User: The target is a tetratricopeptide repeat-containing protein from Bacteroidota.

Target sequence: MEIKDQKIAAKLEDLIEESEGYYEEEDYEGFVKVSLKAWDILPTPKEVYDESYHLAEGLAEGYLLTGNHKESIKWAEIMGNCDMERADDGAREFILGKMLFESGDLENAKEKFALAMIKSEGRAFVSAPKKYSDLLKNK

Starting minibinder: LEFLSEESNARIVRVIREYSAENGLSVETTARRLARVMFNIDFGDDDDEPSDEEEEFYREILALFRRNR

Here is the predicted structure of the unmutated complex.
């Protein structure tokens, strides 16, 4: 779904660009802070926009990089609720599984990884650290 | 060491059942797909015959479904 208010859309684009600058500098706390501002200006309901999926994904990754597992899981769950029309590629399941794994919740991570493995036909795991697929192999 | 638990087993069974139901597949077909994908990630080649590890994993999964009958 597109954002209809052009002032919001322009401000959102600027905030996303700013957040990318923080990420490139490896200032992940700055990245998260600006990404939250971008999320906050989304019109309600916030999960329906094309930008919503990618913002939630970035917040999940950013919170993981800053060591905040509770928030990284929360944003991975929000990402899974965002509508990327017909995106059945296992990516949202993989990201949630990753955040659960890194938080130590291995049982829930295993469930998400199994589903991600099937849906992605393994593609989600090809470039990922081996520890994630190893969880499914009982290693 | 990681051990198979009742909780872990229940979660894998649930994933296979739900995916099978959604896609019109038998649980055997879904279990084979999962095993094959898992043990062929590193090479990206699924032409090869199943490894002993792949077959063992597949049989372990099927045993979970027989126990829950």
């Amino acid at each position: 779904m597109e954002i209809k208010d052009q002032k919001i859309a322009a401000k959102l684009e600027d905030l996303i660009e700013e957040s990318e600058g923080y990420y490139e500098e490896e200032d992940y706390e700055g990245f998260v802070k600006v990404s939250l501002k971008a999320w906050d200006i989304l019109p309600t309901p916030k999960e329906v926009y094309d930008e919503s999926y990618h913002l939630a994904e970035g917040l999940a990754e950013g919170y993981l990089l800053t060591g905040n597992h509770k928030e990284s899981i929360k944003w991975a769950e929000i990402m899974g609720n965002c509508d990327m029309e017909r995106a059945d590629d296992g990516a949202r399941e993989f990201i949630l599984g990753k955040m659960l794994f890194e938080s130590g919740d291995l049982e829930n991570a295993k469930e998400k990884f199994a589903l991600a493995m099937i849906k992605s036909e393994g593609r989600a795991f090809v470039s990922a650290p081996k520890k994630y697929s190893d969880l499914l192999k009982n290693k | 060491l990681e051990f198979l638990s009742e909780e872990s087993n229940a979660r894998i069974v649930r994933v296979i059942r739900e995916y099978s139901a959604e896609n019109g597949l038998s649980v055997e077909t879904t279990a084979r797909r999962l095993a094959r994908v898992m043990f062929n990630i590193d090479f990206g080649d699924d032409d090869d015959e199943p490894s002993d590890e792949e077959e063992e994993f597949y049989r372990e999964i099927l045993a979970l479904f027989r126990r829950n009958r």

All structures and outcomes here are computed, and none has been tested by experiment.

Binder F39, in helix 2, rests against target K137. Is F39->M predicted to bind better than the starting design, worse, or the same?

Advisor: Far worse. The model finds no reliable bound arrangement. Methionine is also hydrophobic, but its flexible chain may be a poor substitute for a flat ring against the lysine's carbons. The starting design remains the parent.

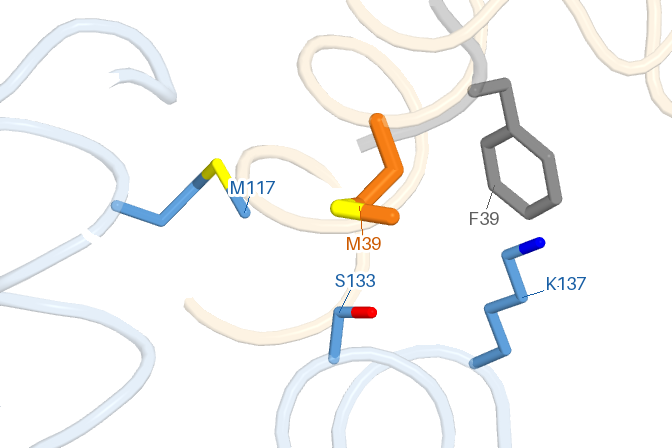
F39->M near M117, S133 and K137, with the old side chain gray, the new one orange and target residues blue. In every panel, a dashed line is a polar contact in that particular model; a bond that most other predictions lack is treated as absent in the text.

User: In binder helix 1, V15 touches target E111, A114 and L115, and Y19 touches I118. In helix 2, M38 meets target M117, L136 and K137. Predicted gain, loss or no change from V15->Y + Y19->M + M38->I?

Advisor: A large loss, with no dependable placement on the target. Tyrosine may be too big for the valine's spot, but any of the three swaps could be responsible.

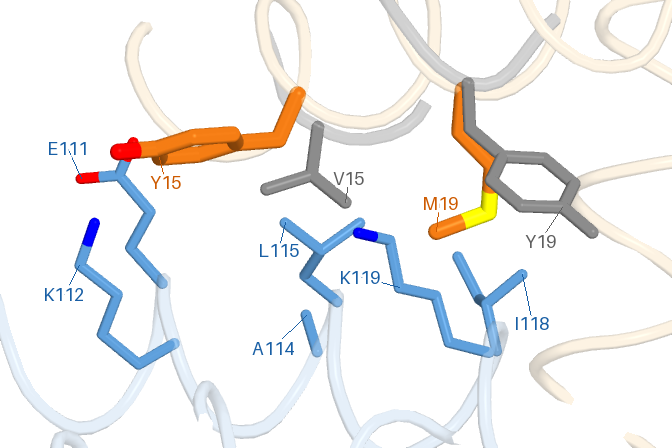
V15->Y and Y19->M, laid onto the parent's pose, near target E111, A114, L115 and I118.

User: Besides V15, take binder V37, which lies against target M117 and E121, and F57 in helix 3, which grazes L136. Is V15->H + V37->W + F57->Y neutral for predicted binding?

Advisor: No, it's detrimental. H15 keeps only target L115, W37 adds I118, and Y57 hydrogen-bonds to the backbone of L136. Binder F3 picks up target K110 and S5 bonds to E107, while E7 and R11 leave E107 and R11 loses its bond to N108. Helix 1 seems to sit differently, though no single swap can be blamed.

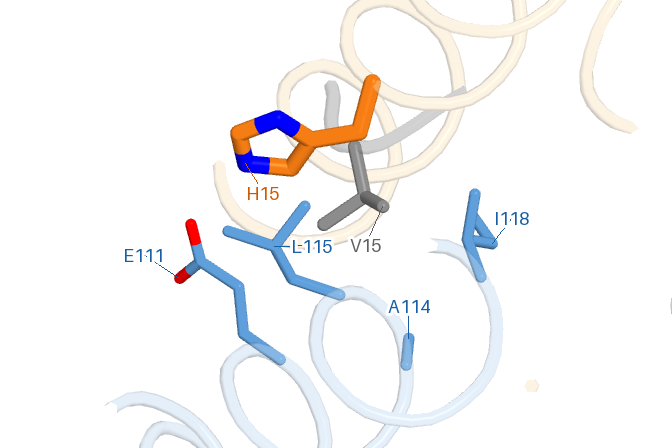
V15->H beside target E111, A114, L115 and I118.

User: Binder L34, in helix 2, nestles against target M117 and I118. True or false: with L34->V, predicted binding falls below the parent's.

Advisor: True, far below, and no convincing complex forms in the model. Valine is shorter and less at home in a helix, so it probably fails to reach this hydrophobic patch as leucine does.

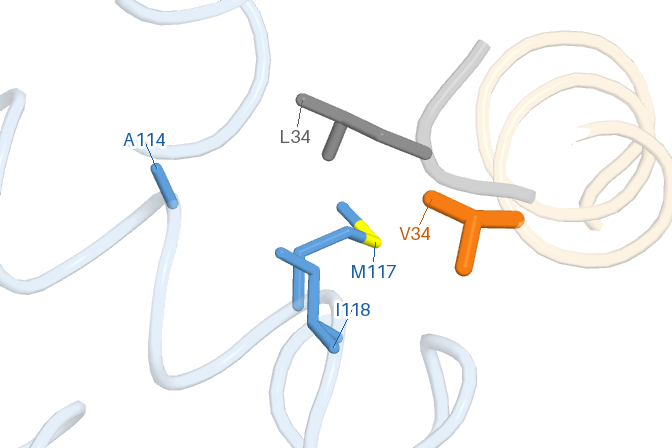
L34->V facing target A114, M117 and I118.

User: Binder S8, in helix 1, makes a backbone hydrogen bond to target E107 and touches K110, while M38 and F39 share K137. How does S8->E + M38->W + F39->Y compare in predicted binding?

Advisor: It is far worse, and its position on the target is uncertain. Glutamate could repel target E107, and tryptophan could overfill the methionine's space. The tyrosine's effect can't be separated from theirs.

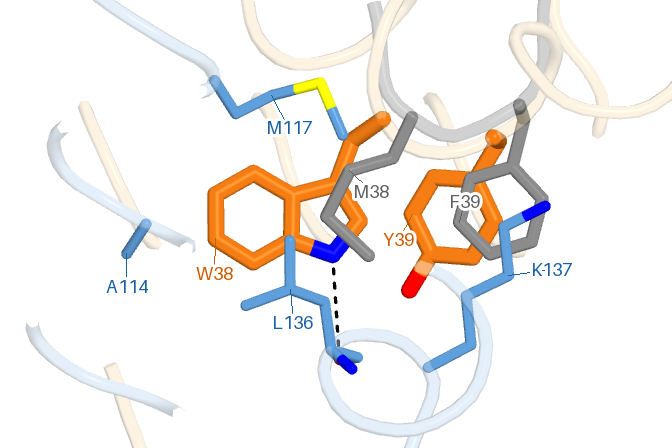
M38->W and F39->Y near target A114, M117, L136 and K137.

User: Binder F57 only brushes target L136. Is F57->I an expected gain, a loss or no change?

Advisor: A large loss, leaving no trustworthy binding mode. So faint a contact doesn't explain that. The ring may instead support the binder's own helices in a way isoleucine cannot.

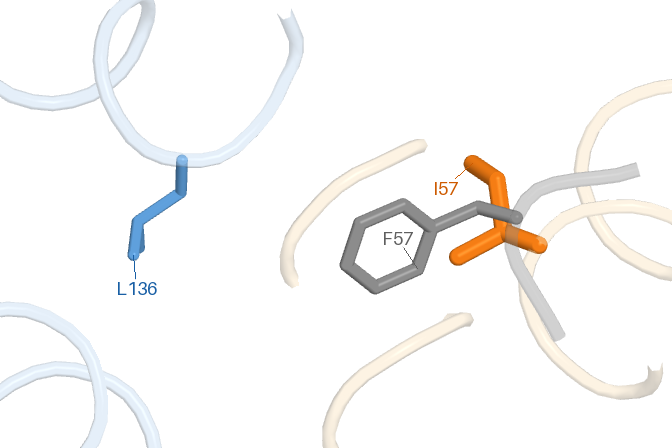
F57->I next to target L136.

User: Binder S8 and I12 both touch target K110, and M38 sits among M117, L136 and K137. Does S8->Y + I12->Q + M38->E leave predicted binding unchanged?

Advisor: No, it's strongly detrimental, and the model cannot settle on a complex. Burying a charge against target M117 and L136 is plausibly costly, but the added bulk at 8 or polarity at 12 may also matter.

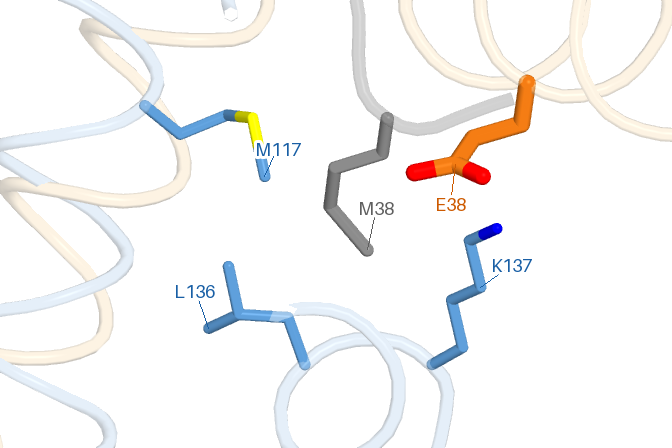
M38->E, laid onto the parent's pose, among target M117, L136 and K137.

User: Binder R11, in helix 1, touches target E107, hydrogen-bonds to N108 and forms a salt bridge with E111. Y19 leans on target I118, and V37 on M117 and E121. True or false: R11->D + Y19->F + V37->L is predicted to bind less well.

Advisor: False; it does about as well. D11 still touches target E111, but puts a negative charge near both glutamates, and binder E7 loses E107. F19 and L37 keep their predecessors' contacts. The arginine's bonds may be dispensable, or the other swaps may compensate. The parent stays.

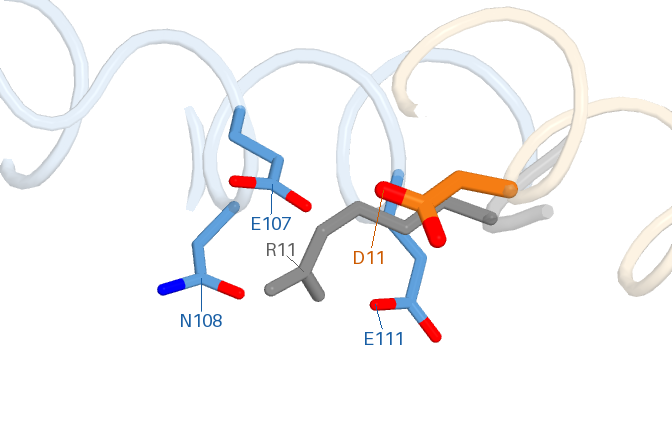
R11->D near target E107, N108 and E111.

User: Binder S8 and R11 both meet target E107, and M38 reaches M117, L136 and K137. Is S8->K + R11->M + M38->K predicted to be better, worse or the same?

Advisor: Far worse, with no credible docked structure. The new lysines would lie near target K110 and K137, so repulsion is possible. Since the previous variant tolerates losing R11, they are likelier culprits than M11, though that is unproven.

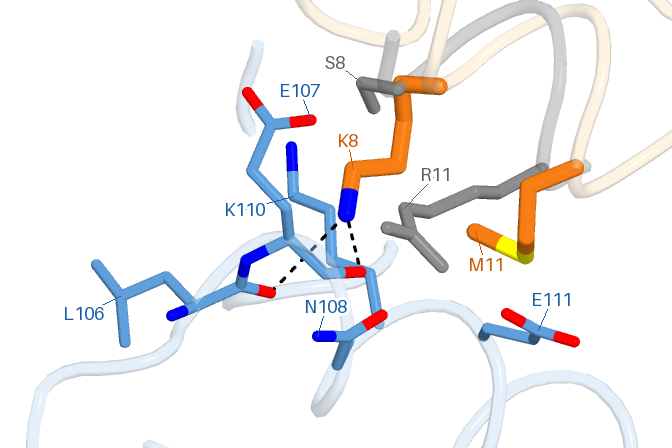
R11->M and S8->K near target E107, N108, K110 and E111.

User: Back to binder F39, against target K137. What do the predictions give for F39->L: gain, loss or no change?

Advisor: A large loss, again without a well-defined complex. As with methionine, hydrophobicity alone seems insufficient, which points to the ring's size and shape.

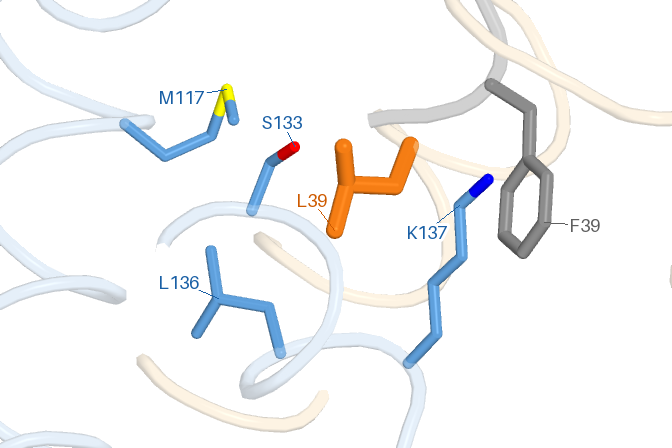
F39->L near target M117, S133, L136 and K137.

User: Is F39->H, at that same contact with target K137, neutral in the model?

Advisor: No, it's detrimental, though less so than methionine or leucine. H39 has no lasting contact with the target, but binder D42 gains a salt bridge with K137 and Y19 reaches K119. A smaller, more polar ring apparently replaces phenylalanine only in part.

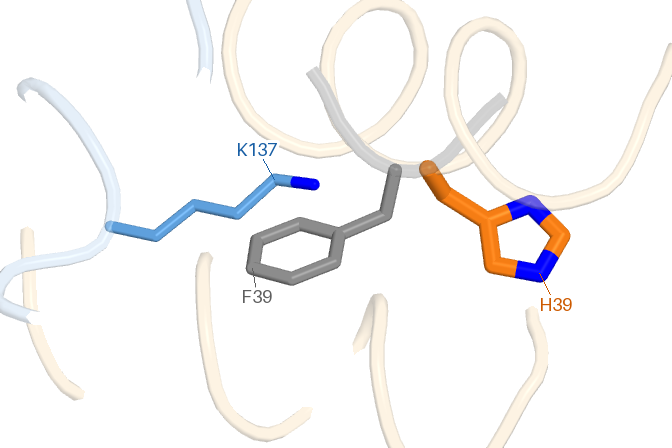
F39->H beside target K137.

User: In the binder's opening loop, E2 skims target N138 and K139, and L4 has no regular partner. L34 lies on target M117 and I118. True or false: E2->G + L4->A + L34->P lowers predicted binding.

Advisor: True, by a wide margin, and the binder cannot be placed reliably. Proline likely disrupts helix 2 while removing the leucine's hydrophobic contact, although the loop swaps aren't tested separately.

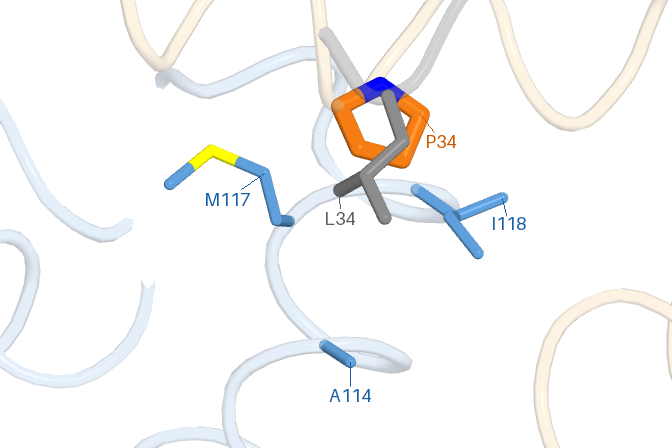
L34->P opposite target A114, M117 and I118.

User: Binder L1 has no consistent target contact, M38 touches M117, L136 and K137, and F57 grazes L136. Is predicted binding better, worse or the same with L1->S + M38->V + F57->Y?

Advisor: Far better, and this variant becomes the parent. S1 skims target K139, V38 keeps all three of methionine's partners, and Y57 hydrogen-bonds to the L136 backbone. Binder T30 and R33 now reach target I118 and L34 adds A114, while I12 leaves K110.

The compact valine may let helix 2 settle closer, with the tyrosine's hydroxyl as an anchor. Neither can claim the credit alone, and the same Y57 bond appears in an earlier variant that fares worse.

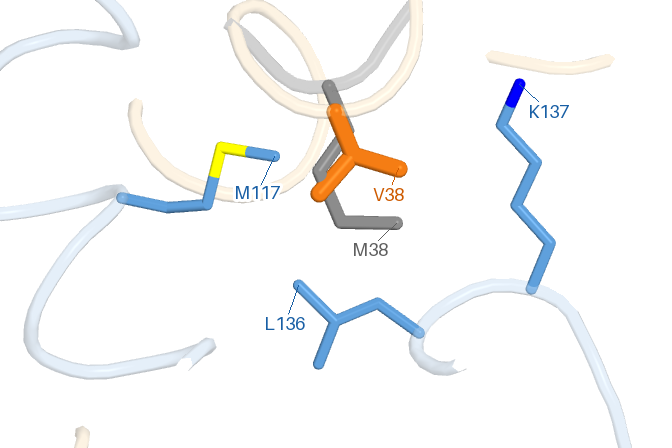
M38->V against target M117, L136 and K137.

User: In the new parent, binder F3 just reaches target K139, R33 in helix 2 touches I118, and F39 rests on K137. Predicted gain, loss or no change from F3->K + R33->K + F39->V?

Advisor: A loss. K33 keeps target I118 and adds a salt bridge with E121, but neither K3 nor V39 holds a contact. Binder I41 gains target G122 and D42 pairs with K137, while S8 loses its bonds to E107 and T30 leaves I118. Given the single swaps at 39, the missing phenylalanine is a reasonable suspect. The parent is unchanged.

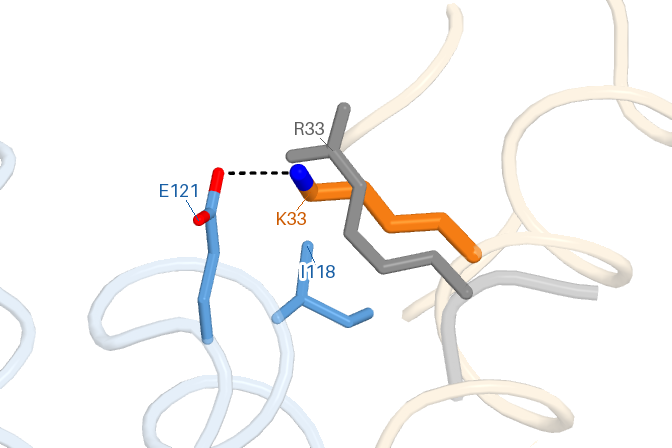
R33->K near target I118 and E121.

User: Binder E2 now makes a backbone hydrogen bond to target K139. Is E2->P expected to be neutral for binding?

Advisor: No, it's detrimental. The backbone of P2 bonds to target K110 instead, and binder T30 and R33 both lose I118. Proline's rigidity may redirect the loop and shift how helix 2 sits. The swap is not kept.

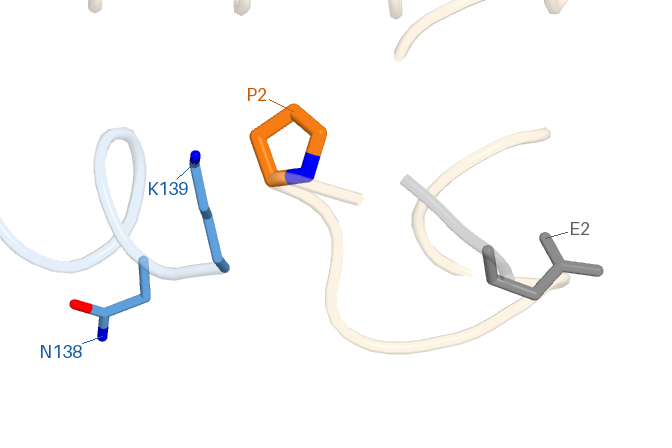
E2->P, with the old binder laid onto the new pose, shown with target N138 and K139.

User: Binder V37 lies against target M117 and E121. True or false: with V37->A, the binder is predicted to hold the target less well than the parent does.

Advisor: False; it is predicted to bind better, and the swap is kept. A37 retains both contacts, while binder R33 gains a hydrogen bond to the backbone of target I118 and a contact with E121. Alanine favors helices and may leave the arginine room to approach. Smallness is probably helpful rather than essential, since leucine is tolerated here in an earlier combination.

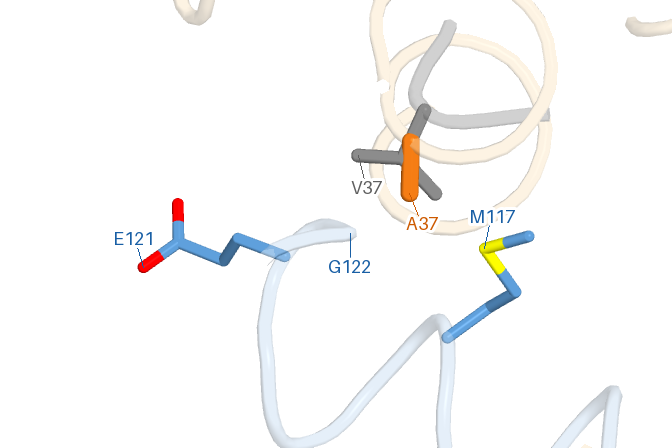
V37->A beside target M117, E121 and G122.

User: Which design comes out best overall, and what does this target want from a binder?

Advisor: The best carries L1->S + V37->A + M38->V + F57->Y. It is predicted to bind far better than the start, with a confidently modelled interface.

Final sequence: SEFLSEESNARIVRVIREYSAENGLSVETTARRLARAVFNIDFGDDDDEPSDEEEEYYREILALFRRNR

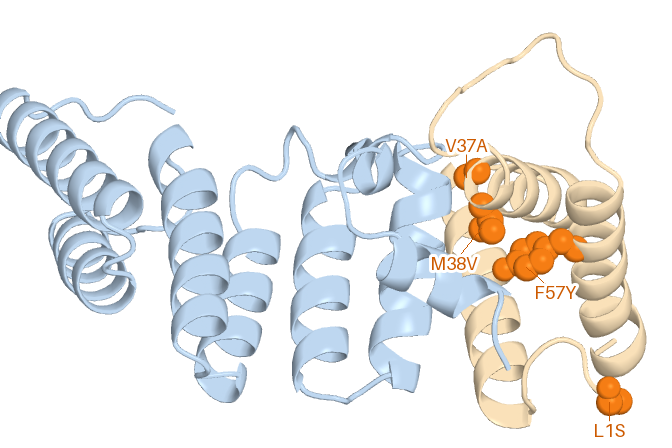
The whole final complex, with the target pale blue, the binder pale orange and side chains that differ from the start as orange spheres.

The predictions favor close hydrophobic contact between binder helix 2 and target A114, M117, I118, L136 and the carbon chain of K137. That means leucine at 34, phenylalanine at 39 and alanine at 37, with valine at 38 as part of the most successful combination. Binder V15, Y19 and T30 extend the coverage around target L115 and I118, and I41 touches M117, F125 and V126.

Polar contacts border this patch. Binder R33 bonds to the backbone of target I118 and K119 and pairs with E121, while Y57 bonds to the L136 backbone. In helix 1, S8 bonds to target E107 and K110, and R11 and R14 pair with E111, although R11 appears replaceable.

The predictions argue most directly against shortening binder L34, replacing F39 with methionine, leucine or histidine, exchanging the ring at 57 for isoleucine, and placing proline at 2. Larger residues at 8 and 15, and charged or bulky ones at 38, also look unfavorable, though that evidence comes only from combined swaps.